The target is 7,8-dihydroneopterin aldolase.

Target sequence: MFHTQSDVVFIKGLKVEAVIGVFDWERAITQPLLIDIALETDISRAAVSDDVSDALSYKEVCDDVSVWCQAIQAKLLEHLAGQISDKLFAKYDCQKITLSIAKPTAIAQADAVGVQITRYAPASTNEPATKDVTKEVNDSQADDA

Starting binder sequence: SIEELLLRLMRQPRVSAPEIIELLEAFLRLIRESDDDNEQSIRNLEALLEELKQNPDEDEGRDFLYFIYNIFKYKGFFRPFARRQ

A model of the two together, with the target as the first chain:
Amino acid sequence: MFHTQSDVVFIKGLKVEAVIGVFDWERAITQPLLIDIALETDISRAAVSDDVSDALSYKEVCDDVSVWCQAIQAKLLEHLAGQISDKLFAKYDCQKITLSIAKPTAIAQADAVGVQITRYAPASTNEPATKDVTKEVNDSQADDA
Amino acid sequence: SIEELLLRLMRQPRVSAPEIIELLEAFLRLIRESDDDNEQSIRNLEALLEELKQNPDEDEGRDFLYFIYNIFKYKGFFRPFARRQ
Repeated sequence: MFHTQSDVVFIKGLKVEAVIGVFDWERAITQPLLIDIALETDISRAAVSDDVSDALSYKEVCDDVSVWCQAIQAKLLEHLAGQISDKLFAKYDCQKITLSIAKPTAIAQADAVGVQITRYAPASTNEPATKDVTKEVNDSQADDA
Repeated sequence: SIEELLLRLMRQPRVSAPEIIELLEAFLRLIRESDDDNEQSIRNLEALLEELKQNPDEDEGRDFLYFIYNIFKYKGFFRPFARRQ
């Protein structure tokens, strides 16, 4: 709580070919996306141990984000960015994500247009397994009252 | 060539439905001749072409023109077009 962590694992210029946009031709073929990702995370364990298993893998992040962009096939960059951010928080232990997604082919007069979001880890991720348990409103099996 | 078609259409204030169809057919020809695996894109574009032939729509013609132009610009196709091996 009183600890402030500002260390960042980052990716800059990740290139992904994905379906993005609302026009019929945008649904038909892939476009290049340029993605910058900054994950605020505690790197102190890896910094001391020099053990790759203690580090947040930027390679895995790149692979995951690429697969997710290609699978989501979003219409809006805002939606894609939100989805990628949610998936990153679900898989990686990080406190804050800054994510930029740009379309270099969208506007002839510009090198790229895009969105940038900043998101913070959800507070409910600290809940013990009771989150699922309170769901026990009979959804999954144990059901709340 | 598709480059000549793009440049001609870009000088026009409007793009007609037949011209959009012509551009899409030229783009499909280029993709089919590519060594890349484009099977899904080809099927998607063929479906789009068939829809446009049945229901011509000019409202998005310039947006489609710029979409194709920007892909070509980004991928470097407007420099001397590399011959396929």

Every structure and binding outcome below was predicted by computation rather than measured.

## Candidate 1: E22P

With E22P, the complex was predicted to form less readily. The binder's E22, in helix 2, had no stable contact with the target, yet the variant could not be placed with confidence. Proline lacks a backbone amide hydrogen, so it may have disrupted the helix. The starting binder remained the working design.

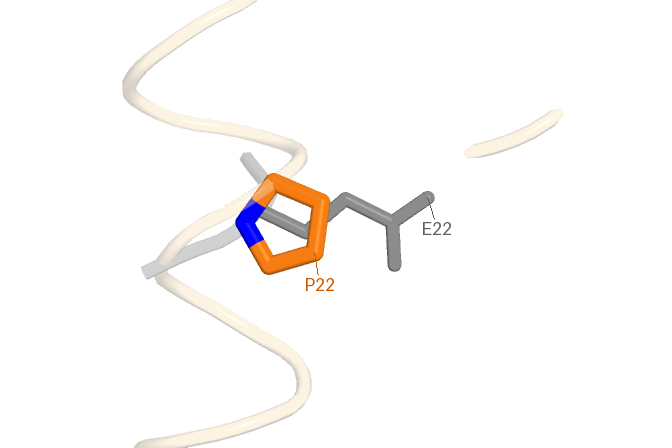
E22P is overlaid on the earlier pose, with the old side chain gray and the new one orange; target residues, blue in these close-ups, are too distant to appear. These views use one predicted model apiece and draw its polar contacts as dashes; the discussion ignores those that don't recur across predictions.

## Candidate 2: F67R

When F67R went into the binder, predicted affinity fell. F67 in helix 4 had rested against the target's W25, I29 and Q31, whereas arginine gave no reliable pose. A flexible, charged side chain probably suited this largely nonpolar pocket less well than a ring. The change was dropped.

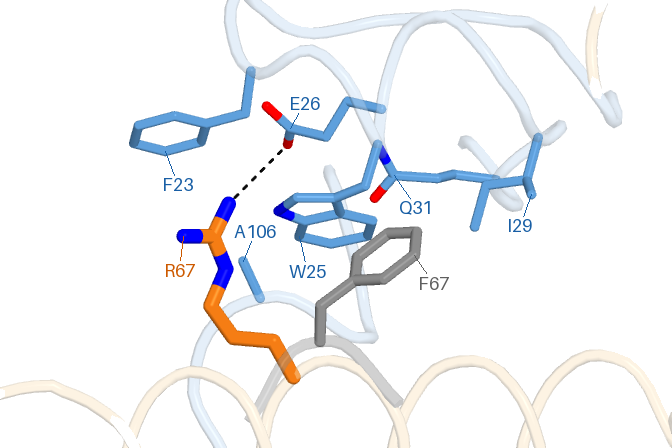
F67R is shown with target residues including W25, I29 and Q31.

## Candidate 3: E51L

For E51L, the predicted outcome was a large gain of affinity. Glutamate at this helix 3 position had made no lasting contact, but leucine packed against the target's W25, plausibly giving the indole a better nonpolar partner.

The pose also shifted. Binder Q40 now touched and hydrogen-bonded to target T30, binder N44 moved from target A28 to I29, and binder F27 left I29. This became the working design.

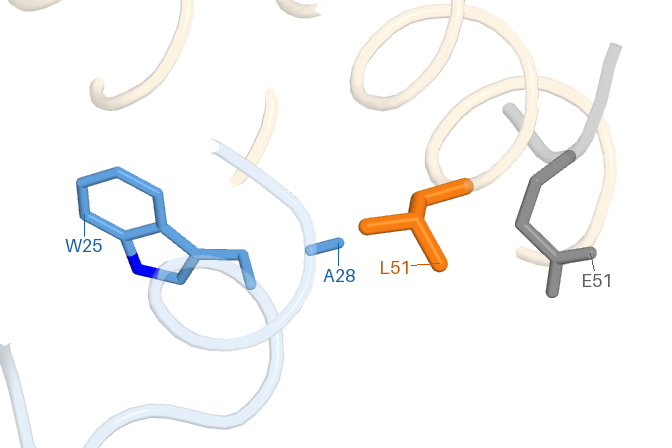
E51L is shown beside target W25 and A28, with the old binder overlaid on the new pose.

## Candidate 4: F67H

Upon F67H, the modelled complex formed about as readily. Histidine kept phenylalanine's contacts with the target's W25, I29 and Q31, suggesting that a compact, flat ring was enough even when more polar. The working design kept F67.

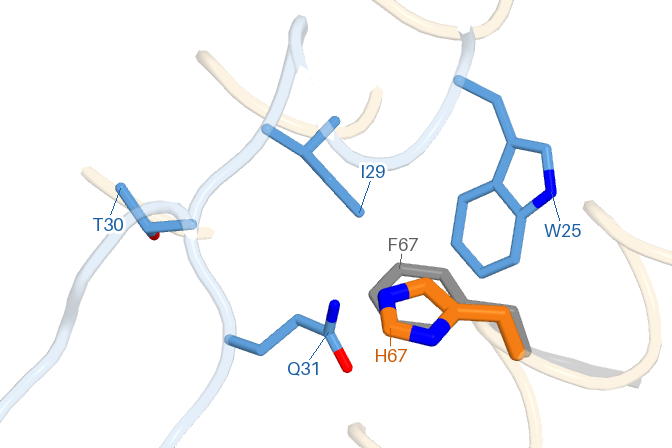
F67H is shown with target W25, I29, T30 and Q31.

## Candidate 5: N44R and N70S

Putting N44R and N70S into the binder lowered predicted affinity sharply. N44 in helix 3 had packed against the target's I29 and hydrogen-bonded to T30, including its backbone. N70 in helix 4 had only grazed target T105 and A108. The variant had no dependable pose. Arginine may have been too long for N44's close polar contacts, but the two effects could not be separated. Neither change was kept.

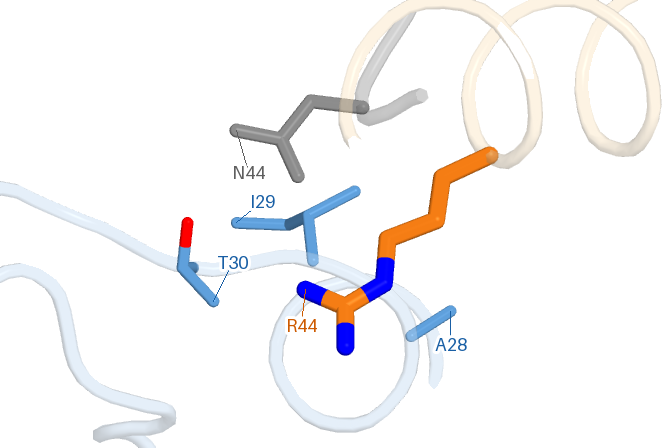
N44R is overlaid on the earlier pose near target A28, I29 and T30.

## Candidate 6: I71V

The predicted result of I71V was a gain of affinity. Isoleucine in helix 4 had touched the target's P32 and T105, while valine touched only T105. Losing a contact does not explain a gain, though the smaller side chain might have eased crowding. I71V joined the working design.

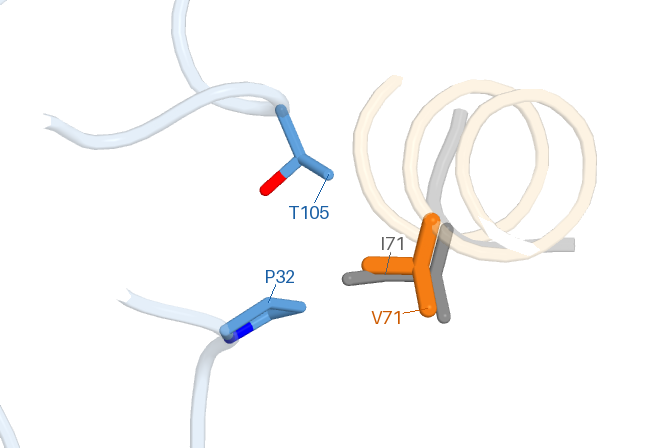
I71V is shown with target P32 and T105.

## Candidate 7: L48Y and L51F

With L48Y and L51F, the complex was predicted to form much less readily. Both helix 3 leucines had packed against the target's W25. Y48 kept that contact but lost target I29, while F51 spread onto target D24 and A28.

Elsewhere, binder D63 and F67 gained packing, but Y74 left target P32 and T105, and Q40 stopped packing against T30. The larger rings together may have pushed the binder out of position. Both leucines stayed.

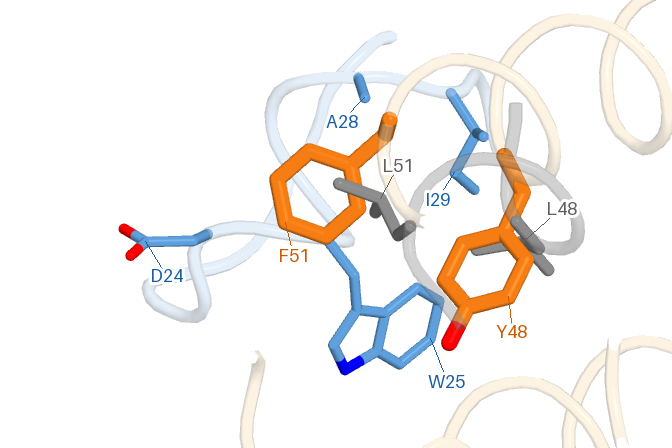
L48Y and L51F are shown with target D24, W25, A28 and I29.

## Candidate 8: L52V

When L52V was introduced, predicted affinity fell. Neither residue at this helix 3 position touched the target consistently, so the contacts offered no explanation. Valine favors helices less than leucine and may have weakened the binder's own fold. L52 was retained.

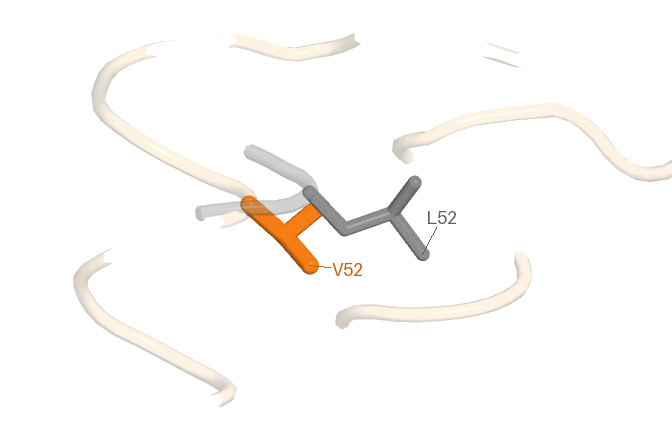
L52V is shown with no target residue near enough to draw.

## Candidate 9: F64I and F67H

For F64I with F67H, the prediction was a gain of affinity. In helix 4, I64 still met the target's W25, and H67 still met W25, I29 and Q31. Binder E60 and D63 gained packing on W25 and Y66 gained a hydrogen bond to the backbone of target A108, although Q40 lost its packing on target T30.

Smaller side chains may have let the helix settle closer. F67H alone had been neutral in an earlier background, but F64I was never tried alone, so the gain belonged to the pair. Both entered the working design.

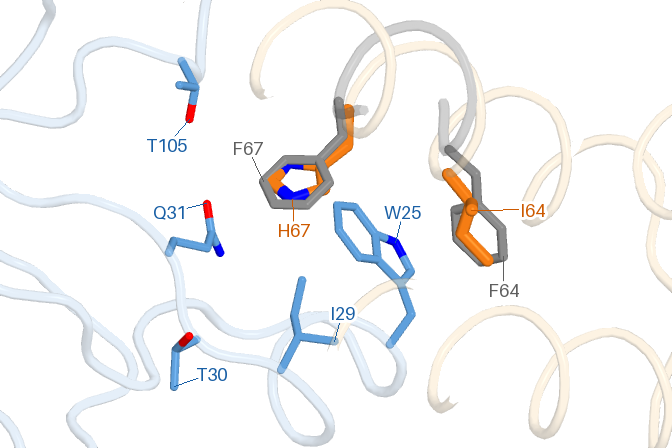
F64I and F67H are shown with target W25, I29, T30, Q31 and T105.

## Candidate 10: E60K

Upon E60K, the complex was expected to form about as readily. This helix 4 position traded packing on the target's W25 for a salt bridge with its D24. The two interactions may have been of similar value, as exposed salt bridges often add little. E60 stayed.

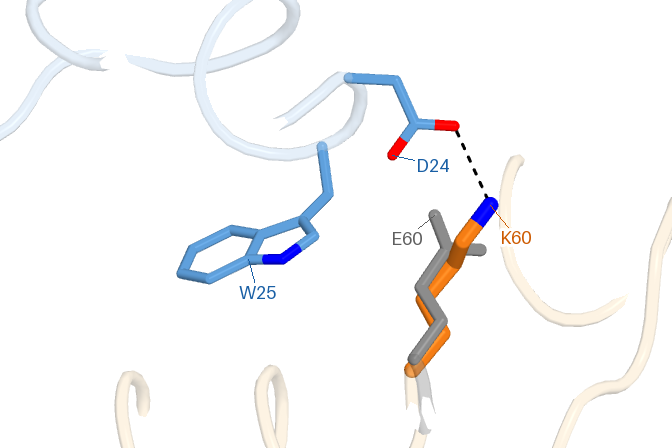
E60K is shown with target D24 and W25.

## Candidate 11: N70Y and Y74N

With N70Y and Y74N in the binder, predicted affinity dropped steeply. N70 had hydrogen-bonded to the backbone of the target's T105, and Y74, further along helix 4, had covered target P32, P104 and T105. Y70 took over that patch without the hydrogen bond, and N74 made no stable contact.

Despite new packing around target F23, D24 and A28, binder Y66 lost its hydrogen bond, V71 its packing and K75 its salt bridge to target E17. Moving the ring by a helical turn apparently did not reproduce the fit. The pair was discarded.

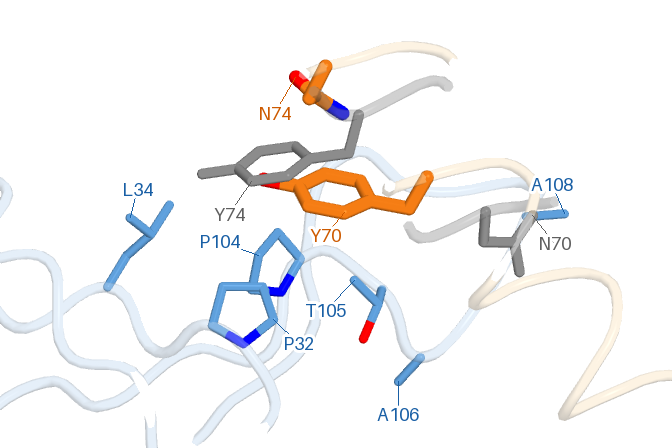
N70Y and Y74N are shown with target residues including P32, P104, T105 and A108.

## Candidate 12: N44V

The computed outcome for N44V was a loss of affinity. Valine still packed against the target's I29 but could not make asparagine's hydrogen bonds to T30, which likely mattered. Binder H67 also lost target I29 and K75 lost target E17, while K73 gained a hydrogen bond to the backbone of target A108. N44 was kept.

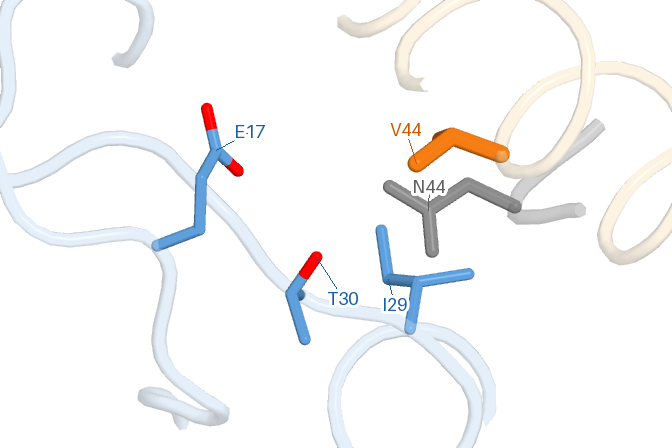
N44V is shown with target E17, I29 and T30.

## Candidate 13: E60Y and H67W

After E60Y and H67W, the complex was predicted to form less readily. Y60 touched the target's D24 instead of W25, and W67 kept W25 and I29 but lost Q31. Binder Q40 and V71 gained packing, while Y66 lost its hydrogen bond to target A108. Tryptophan may have been too bulky, though the tyrosine could also have been responsible. Neither was carried forward.

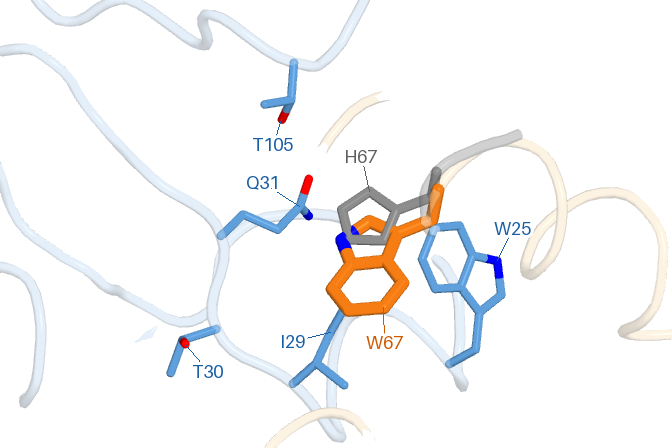
H67W is shown with target W25, I29, T30, Q31 and T105.

## Candidate 14: P13E

When P13E went in, predicted affinity held. This binder loop position had no persistent target contact with either residue, which probably explained the tolerance. The working design was unchanged.

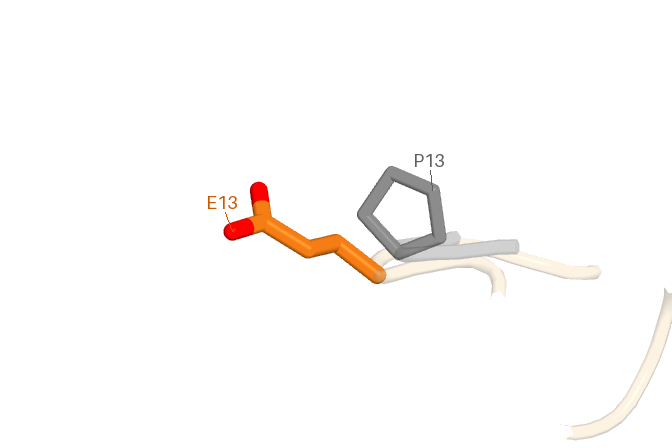
P13E is shown with no target residue close enough to appear.

## Candidate 15: Y66S

For Y66S, the prediction was essentially no change in affinity. Serine in helix 4 gave up tyrosine's packing and backbone hydrogen bond at the target's A108, while binder Q40 regained packing on target T30. Y66's contacts therefore looked dispensable, or were offset. Y66 remained.

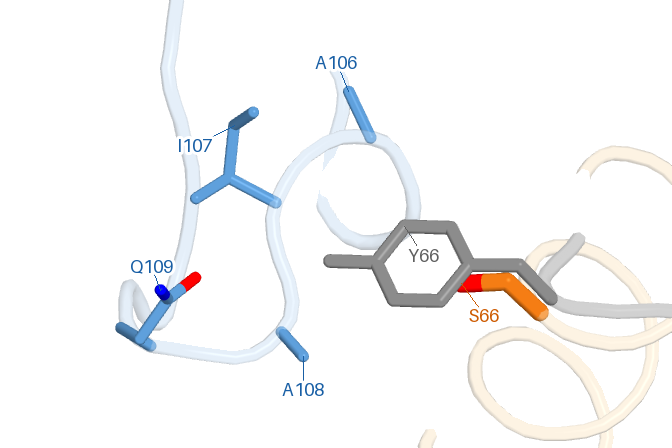
Y66S is shown with target A106, I107, A108 and Q109.

## Candidate 16: N44D and K75L

Upon N44D and K75L, the modelled complex formed far less readily. D44 preserved the hydrogen bonds to the target's T30 but brought a negative charge near its E17, just as L75 in helix 4 gave up the salt bridge to that glutamate. Together they plausibly turned attraction into repulsion. Binder L48 also lost target I29 and Y66 lost its hydrogen bond, although E60 reached target F23. Both changes were dropped.

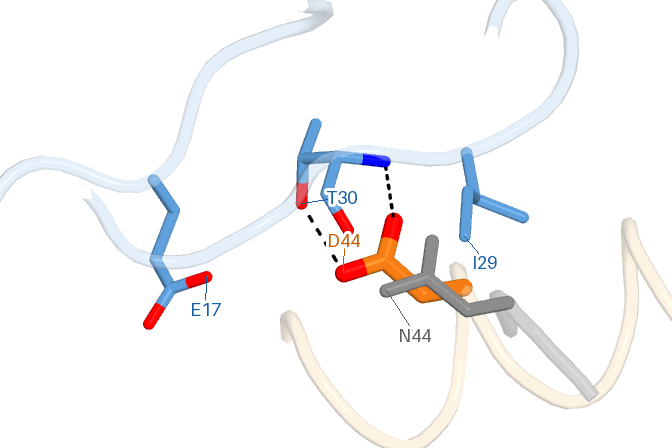
N44D is shown with target E17, I29 and T30.

## Candidate 17: D63Q and V71E

With D63Q and V71E in helix 4, predicted affinity held. Q63 kept its packing on the target's W25 and added a hydrogen bond to it. E71 lost valine's contact with target T105 and sat near the like-charged E17. A benefit and a penalty may have cancelled, or both may have been small. Neither change was adopted.

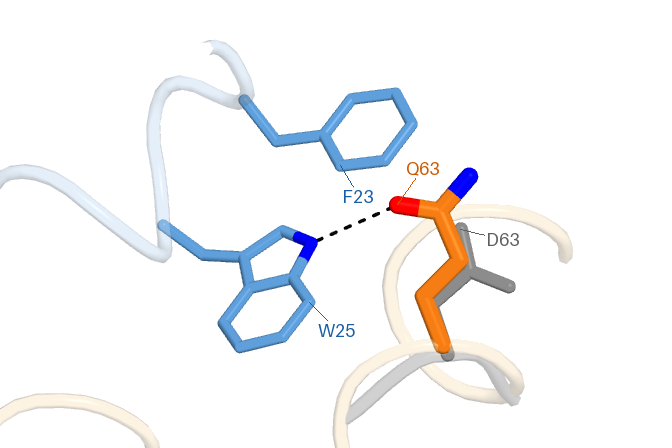
D63Q is shown with target F23 and W25.

## What the target wants

The best design was candidate 9, carrying E51L, F64I, F67H and I71V. It had a confidently modelled interface and far better predicted binding than the start.

Final binder sequence: SIEELLLRLMRQPRVSAPEIIELLEAFLRLIRESDDDNEQSIRNLEALLELLKQNPDEDEGRDILYHIYNVFKYKGFFRPFARRQ

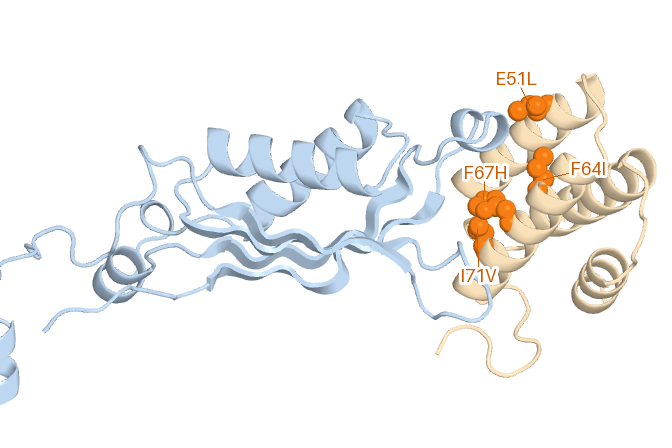
The whole final complex is shown with the target pale blue, the binder pale orange and side chains differing from the start as orange spheres.

The predictions favored surrounding the target's W25 and I29 with moderately sized side chains from helices 3 and 4: leucines at binder positions 48 and 51, isoleucine at 64, and a compact ring at 67. They also favored asparagine at 44 to hydrogen-bond with target T30, with Q40 alongside it.

Further along helix 4, the preferred arrangement had N70 bonding to the backbone of target T105, a small V71, Y74 covering target P32 and P104, and a positive K75 facing target E17. Binder positions 13, 60 and 66 each tolerated a substitution.

The predictions disfavored arginine at 67, valine at 44, paired aromatics at 48 or 51's expense of leucine, and moving the tyrosine from 74 to 70. They also argued against adding an acid near target E17 while removing its lysine partner. Even away from the interface, proline at 22 and valine at 52 were changes to avoid.